Editing a nanobody against a Bacteroidales thioesterase

The starting design is a 119-residue nanobody, and its target is a thioesterase from Bacteroidales, possibly one domain of a longer protein. Every structure and every change in binding described here comes from computation, and none from measurement.

The target sequence: MKKIKNPWLHEPGYNCICCGPENPVGLHLEFWEDGEDVLTKWTPTQNYQGWIDTLHGGIQSMLLDEVAGWVVTRKLQTTGVTSSMEVKYLKPVSTRDKELVIRARLTRQMRNVAFIEGEIYNSNGEVCTKATLVYFCASKQKAEEMGFRGCELEEGAK

The starting nanobody: QVQLQESGGGLVQSGGSLRLSCAASRNDLSSYVDGWYRQAPGNQRELVASITSDGKEKYVDSVKGRFTISRDIAENTVYLQMNSLNPEDTAVYYCKGRGFDGLFGVFYWGKGTQVTVSS

Co-folded model of the target and the binder:
């Protein structure tokens, strides 16, 4: 498992709610590559509940969308935008959980369209939430115009 | 498509002042100008100052206290007031903006304006 470098870290104005390290209300996510999977880990707090002690479904969707976007960035070496997302909520996710694992992977690619699936696992290893996503991917030239310079792994990361 | 036009460059003696401006050809919520960069011969283009959509300013250390970025939201125009100029500030100054090309957020660059500071 190798840590993925954030290519946007020093871009002025970058303040992503998921992965921006300086966003005061952000999740401050970091990402790893594990074979075909891209994953993040996150410990929720009570600030993100929907129902009492229950992680808001919108936050779950946001986590899955973010990891899927990183699949495009890392695996396809470009940027993209979410076209559509279908989320299935199978089990409640507790805001008192010690650590969630969110995983996603590319399942199919057709020219500029990426199909991605992902899951949220609780600390017991149970799948709580699943998503299927469709991304429109930028061409290499367009990604450069968006400021993208590539997405690398950190040396020696595990 | 957004086009950016810099103005205000030129030749100035050390200790002098210049005011750069950058106007965008389009003024809507999907586009705005947010920063100044400079490039001296033989160097890479580097950030000088930026201003976020909510007005937060950032400066490279070498210009802090001497340069001020500001924005006129109504005119979608960004300014760089440069005071106490020294020869090390000599460079081509570029403004940078943001906009959309279809669904993708893209950066736009001006053509640059030369600033030359004589000793």

Residues are numbered sequentially along each chain, with no antibody numbering scheme. The nanobody sits on the target mainly through its third binding loop, CDR3. There, Leu103 and Phe104 rest against the target's strand residues Val81 and Phe136, and Phe104 also reaches Cys137, Ala138 and the helix residues Lys142 and Met146. The nanobody's Asp101 forms a salt bridge with Lys142, close to the like-charged Glu145. Its Val106 leans on Glu145, while its Phe107 makes a backbone hydrogen bond to that residue and lies against Glu11, Met146 and Gly147.

A target loop provides a neighboring foothold. Its Glu11 forms salt bridges with the nanobody's Lys96 and Arg98, and its Pro12 accepts a backbone hydrogen bond from Arg98 and touches framework Leu47 and CDR2 Ser50. Each step edits the parent sequence, meaning the best design so far, and every edit is in the nanobody.

Does changing threonine 52 to leucine and leucine 103 to isoleucine give better predicted affinity than the parent sequence has? Yes, better affinity, and both edits carry forward. In CDR2, Thr52 only grazes the target's Gly13, whereas Leu52 settles against both Pro12 and Gly13. Ile103 keeps the contacts with the target's Val81 and Phe136, though neighboring Phe104 loses Phe136. A longer nonpolar side chain covering the proline ring is a plausible source of the gain, but the two edits cannot be separated.

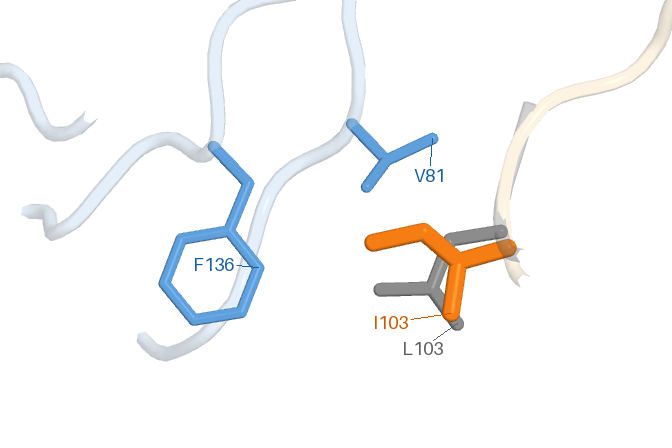
Leucine 103 to isoleucine beside the target's Val81 and Phe136, with the old side chain gray, the new one orange and target residues blue. Only one of the repeated predictions is pictured each time, with dashes for its possible hydrogen bonds; the text counts only contacts that most of the models share.

What does changing glutamate 57 to lysine and phenylalanine 104 to tryptophan do to binding? It is predicted to strengthen binding, and both edits join the parent sequence. Position 57, in CDR2, makes no lasting target contact with either charge. Trp104 keeps the phenylalanine's contacts with the target's Val81, Cys137, Ala138, Lys142 and Met146, adds Gly80 and recovers Phe136. The larger ring probably fills the space between strands and helix more fully, although the charge reversal may also contribute.

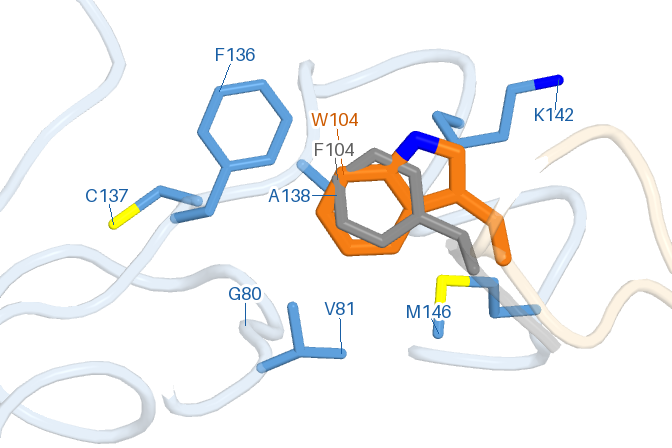
Phenylalanine 104 to tryptophan among the target's Gly80, Val81, Phe136, Cys137, Ala138, Lys142 and Met146.

Does changing serine 50 to isoleucine and tryptophan 104 to glutamine do anything to binding at all? Yes, it greatly weakens predicted binding, and the parent sequence stays. The variant cannot be placed reliably on the target, so its contacts are unknown. Glutamine offers a flexible, polar side chain where tryptophan spreads over a largely nonpolar patch. Isoleucine might also crowd the target's Pro12, which the small Ser50 already touches. Either edit could be responsible.

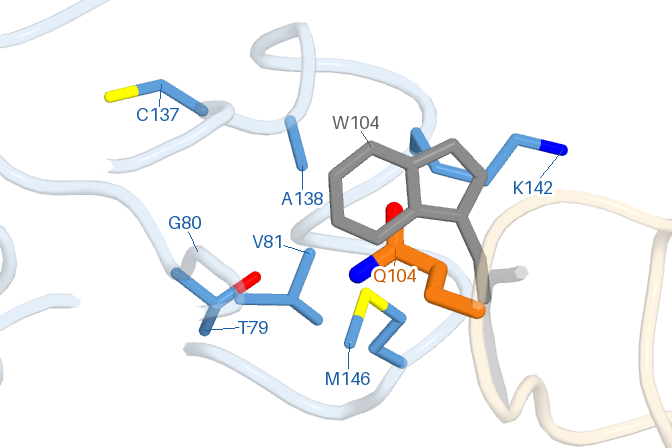
Tryptophan 104 to glutamine, overlaid on the parent's pose near the target's Val81, Cys137, Lys142 and Met146.

Does the variant with arginine 98 to valine and tryptophan 104 to tyrosine enhance binding? No, predicted binding falls sharply, and both edits are dropped. Again no dependable pose emerges. Valine cannot reproduce Arg98's salt bridge to the target's Glu11 or its hydrogen bond to the Pro12 backbone. Tyrosine remains aromatic, but it is smaller than tryptophan and may bring a hydroxyl into nonpolar surroundings. This step cannot show whether tyrosine alone would be tolerated.

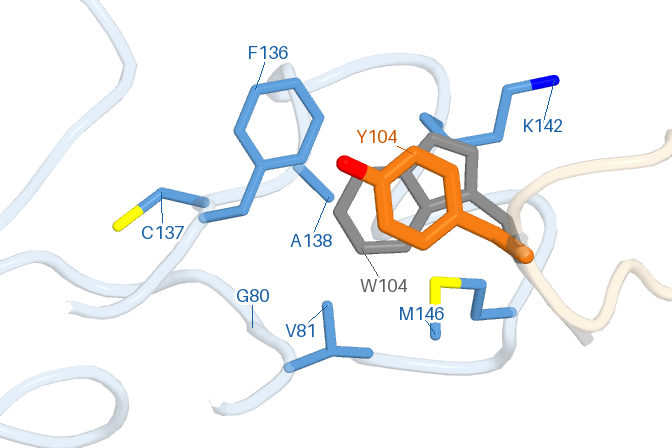
Tryptophan 104 to tyrosine, overlaid on the parent's pose near the target's Val81, Phe136, Lys142 and Met146.

Does glycine 105 to leucine give better affinity than the parent sequence has? No, the computed affinity is about equal, and glycine stays. Both residues merely brush the target's Met146, and Trp104 next door loses its contact with Phe136. The added side chain apparently finds little to hold, even in the middle of the contacting loop.

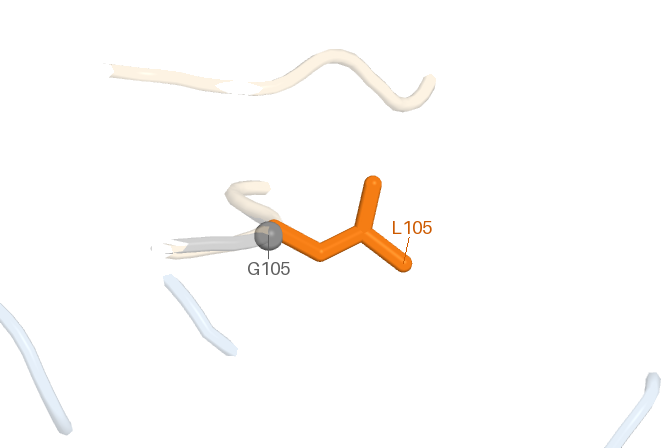
Glycine 105 to leucine, with no target residue near enough to draw.

What does valine 106 to proline do to binding? It is predicted to weaken binding severely, so valine is kept. Val106 rests against the target's Glu145, while the proline variant has no trustworthy placement. Proline restricts the backbone and lacks an amide hydrogen. It may therefore distort the stretch that presents Trp104 and lets Phe107 hydrogen-bond to the target helix.

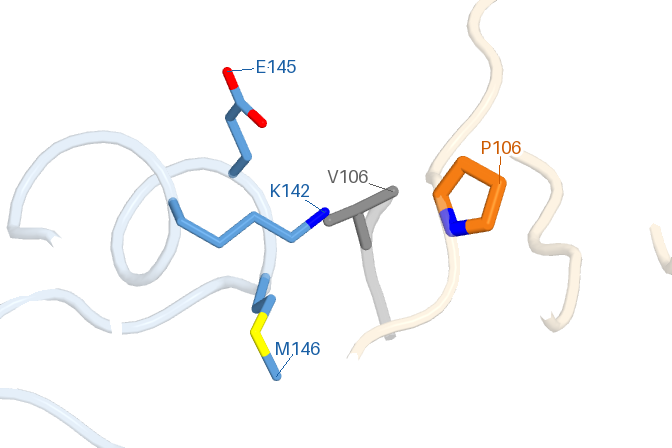
Valine 106 to proline near the target's Lys142, Glu145 and Met146.

Does changing arginine 98 to serine and aspartate 101 to threonine do anything to binding at all? Yes, modelled binding becomes far weaker, and neither edit is kept. The resulting complex is too uncertain to interpret. In the parent sequence, Arg98 pairs with the target's Glu11 and Asp101 with its Lys142, and short neutral side chains can make neither salt bridge. Losing both may explain the drop, though the share of each is unknown.

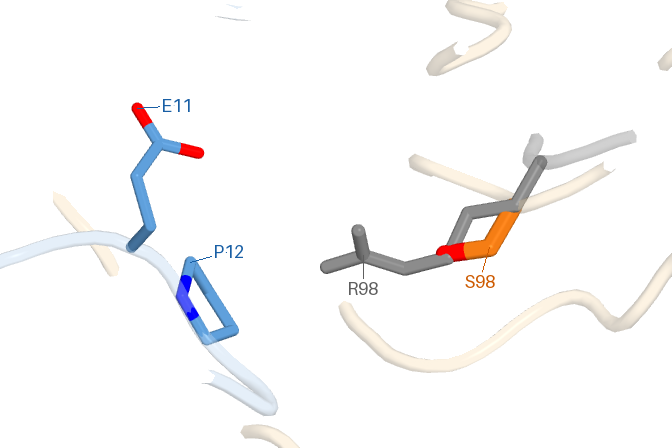
Arginine 98 to serine beside the target's Glu11 and Pro12.

Does the variant with aspartate 101 to asparagine and glycine 105 to arginine enhance binding? No, it reduces predicted binding, and the parent sequence stands. Asparagine has nearly the shape of aspartate without the charge, and the salt bridge gives way to faint contact with the target's Lys142 and Glu145. Arg105, like glycine, only skims Met146. This suggests that attraction to Lys142 outweighs any repulsion from Glu145, although the arginine could carry its own cost.

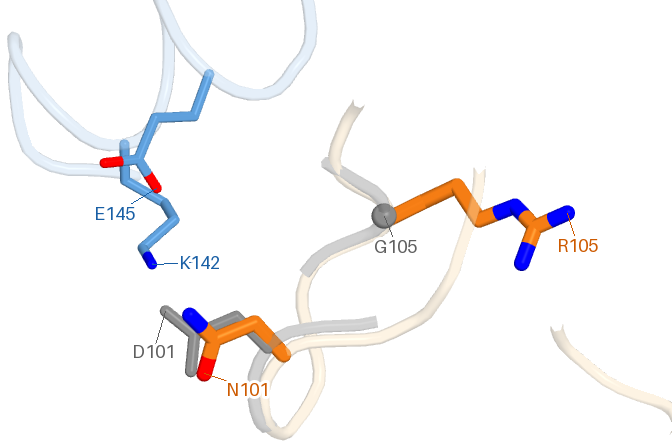
Aspartate 101 to asparagine and glycine 105 to arginine, with the target's Lys142 and Glu145.

Does changing leucine 52 to arginine and valine 106 to isoleucine give better affinity than the parent sequence has? No, the expected affinity is poorer, and both edits are set aside. Arg52 still meets the target's Gly13 but gives up Pro12, while Ile106 lies against Glu145 just as valine does. The visible loss is at position 52, where a charged side chain probably suits the proline less well, but the isoleucine is not tested alone.

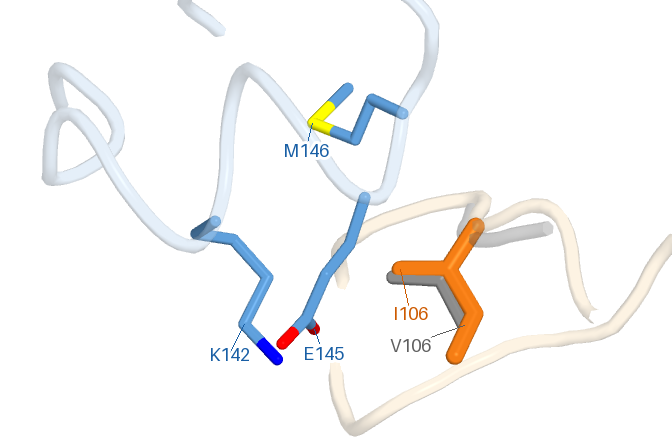
Valine 106 to isoleucine near the target's Lys142, Glu145 and Met146.

What does aspartate 34 to threonine do to binding? It strengthens predicted binding, and Thr34 enters the parent sequence. This CDR1 position has no consistent target contact before or after, and the nanobody's Arg98 actually loses its salt bridge to Glu11 and its hydrogen bond to Pro12. The contacts do not explain the gain. They do suggest that those Arg98 bonds are dispensable here, so the earlier losses need not have come from breaking them.

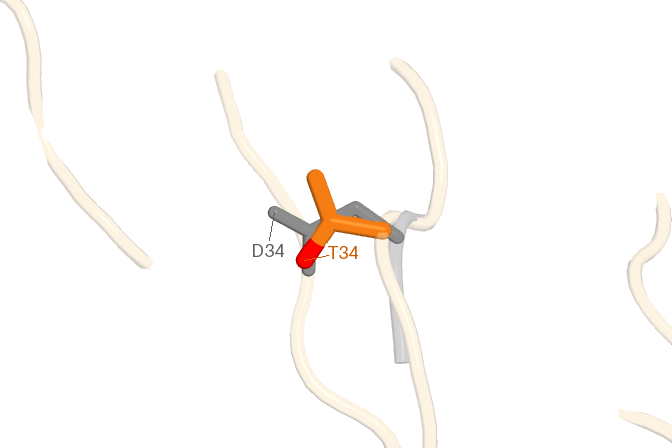
Aspartate 34 to threonine, with no target residue within drawing range.

Does phenylalanine 100 to tryptophan do anything to binding at all? Yes, it is predicted to weaken it, and phenylalanine remains. Neither ring at this CDR3 position keeps in touch with the target, so the contacts offer no explanation. The extra bulk may disturb the shape of the loop.

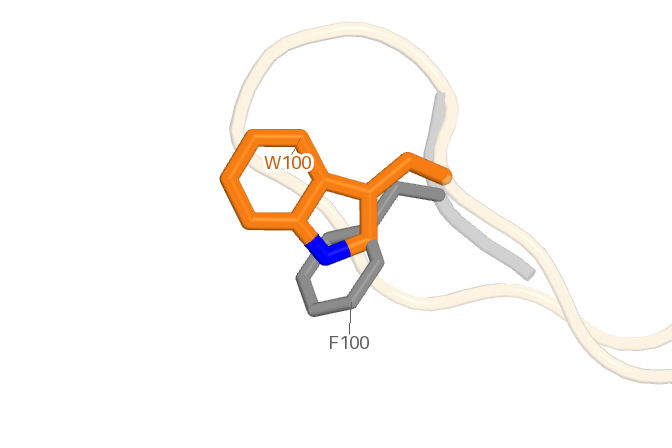
Phenylalanine 100 to tryptophan, with no target residue close enough to show.

Does the variant with phenylalanine 100 to tryptophan and glycine 105 to leucine enhance binding? No, computed binding is reduced, and the pair is discarded. Trp100 still finds no stable target contact and Leu105 only grazes the target's Met146, although Arg98 regains its hydrogen bond to the Pro12 backbone. Since tryptophan is unfavorable alone and leucine was neutral in an earlier parent, tryptophan is the likelier cause.

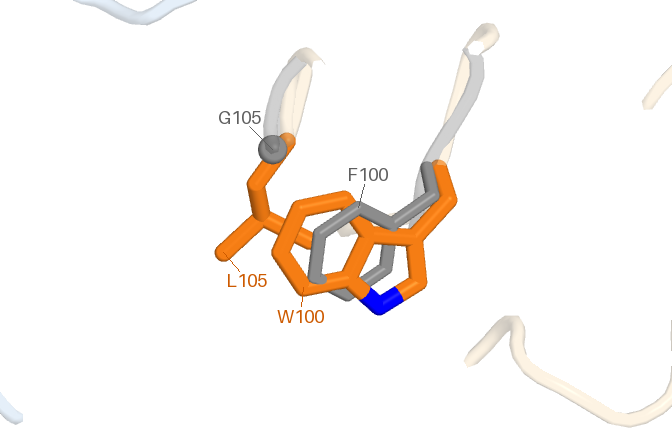
Glycine 105 to leucine and phenylalanine 100 to tryptophan, with no target residue near enough to draw.

Does phenylalanine 107 to valine give better affinity than the parent sequence has? No, the predicted affinity is much poorer, and Phe107 stays. Valine preserves the backbone hydrogen bond to the target's Glu145 but loses the ring's contacts with Glu11, Met146 and Gly147, and Leu52 slips off Gly13. Arg98 gains a salt bridge to Glu11 and a hydrogen bond to the Met146 backbone, which do not compensate. The ring seems to matter because it spans the gap between the target's loop and helix.

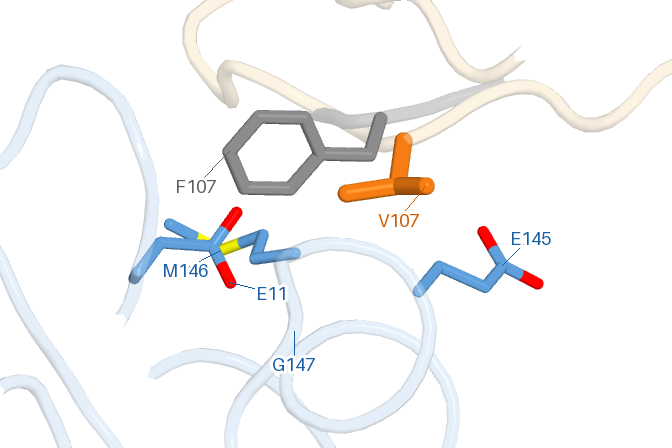
Phenylalanine 107 to valine among the target's Glu11, Glu145, Met146 and Gly147.

What does changing leucine 52 to phenylalanine and aspartate 101 to asparagine do to binding? It weakens modelled binding greatly, and neither edit carries forward. Phe52 still covers the target's Pro12 and Gly13, but the nanobody's Ser50 loses Pro12, perhaps displaced by the bulkier neighbor. Asn101 again trades the Lys142 salt bridge for glancing contact with Lys142 and Glu145. That recurring loss points toward the charge, though phenylalanine may add to the damage.

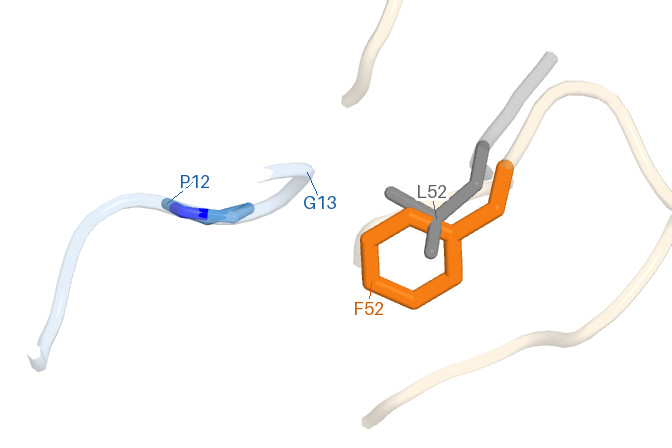
Leucine 52 to phenylalanine beside the target's Pro12 and Gly13.

Does lysine 58 to isoleucine do anything to binding at all? Not really, it is predicted to be neutral, and lysine is retained. Lys58 in CDR2 has no persistent target contact, and Ile58 just reaches the target's Pro12, apparently too lightly to matter.

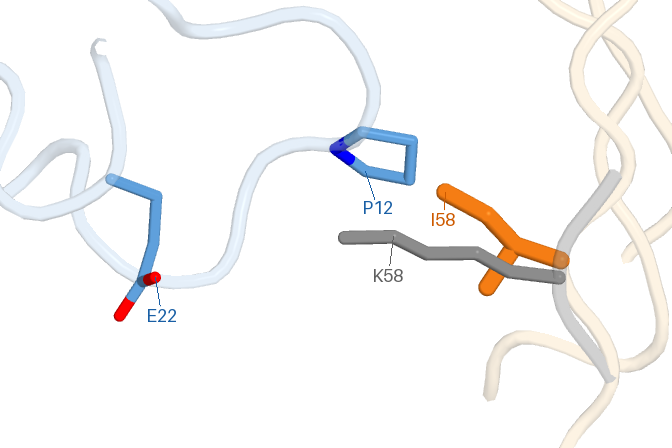
Lysine 58 to isoleucine with the target's Pro12 and Glu22.

The best design overall carries aspartate 34 to threonine, threonine 52 to leucine, glutamate 57 to lysine, leucine 103 to isoleucine and phenylalanine 104 to tryptophan. It is predicted to bind far better than the start, with moderate confidence in the modelled interface.

Its sequence: QVQLQESGGGLVQSGGSLRLSCAASRNDLSSYVTGWYRQAPGNQRELVASILSDGKKKYVDSVKGRFTISRDIAENTVYLQMNSLNPEDTAVYYCKGRGFDGIWGVFYWGKGTQVTVSS

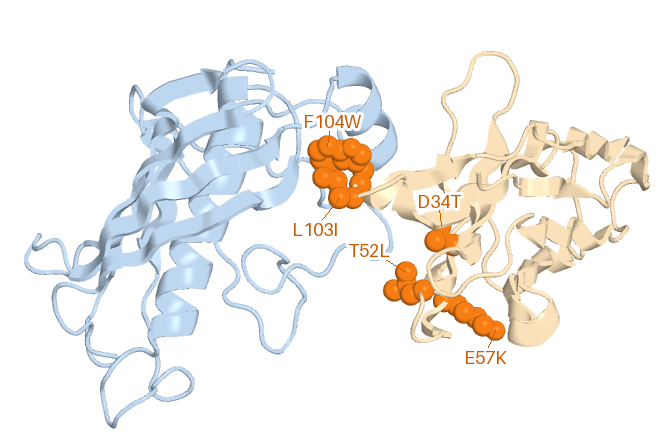
The whole final complex, with the target pale blue, the nanobody pale orange and the side chains that differ from the start as orange spheres.

For this target, the predictions favor a CDR3 built around two aromatic side chains. Tryptophan at 104 covers the target's strands and helix from Val81 to Met146, and phenylalanine at 107 spans Glu11, Met146 and Gly147. Beside them, Ile103 meets the target's Val81, Val106 meets Glu145, and a negative charge at 101 pairs with Lys142. At the target's loop, the favored design has Lys96 opposite Glu11 and a small Ser50 and medium-sized, nonpolar Leu52 against Pro12. It also has Thr34, which helps for reasons the contacts leave open.

The clearest things to avoid, by these predictions, are shrinking the ring at 107, proline at 106 and tryptophan at 100. Variants that neutralize Asp101, shorten Arg98, enlarge Ser50, put glutamine or tyrosine at 104, or put arginine or phenylalanine at 52 also fare worse, though each of those edits comes with a partner. Nonpolar side chains at 58 and 105, which scarcely reach the target, bring no predicted gain.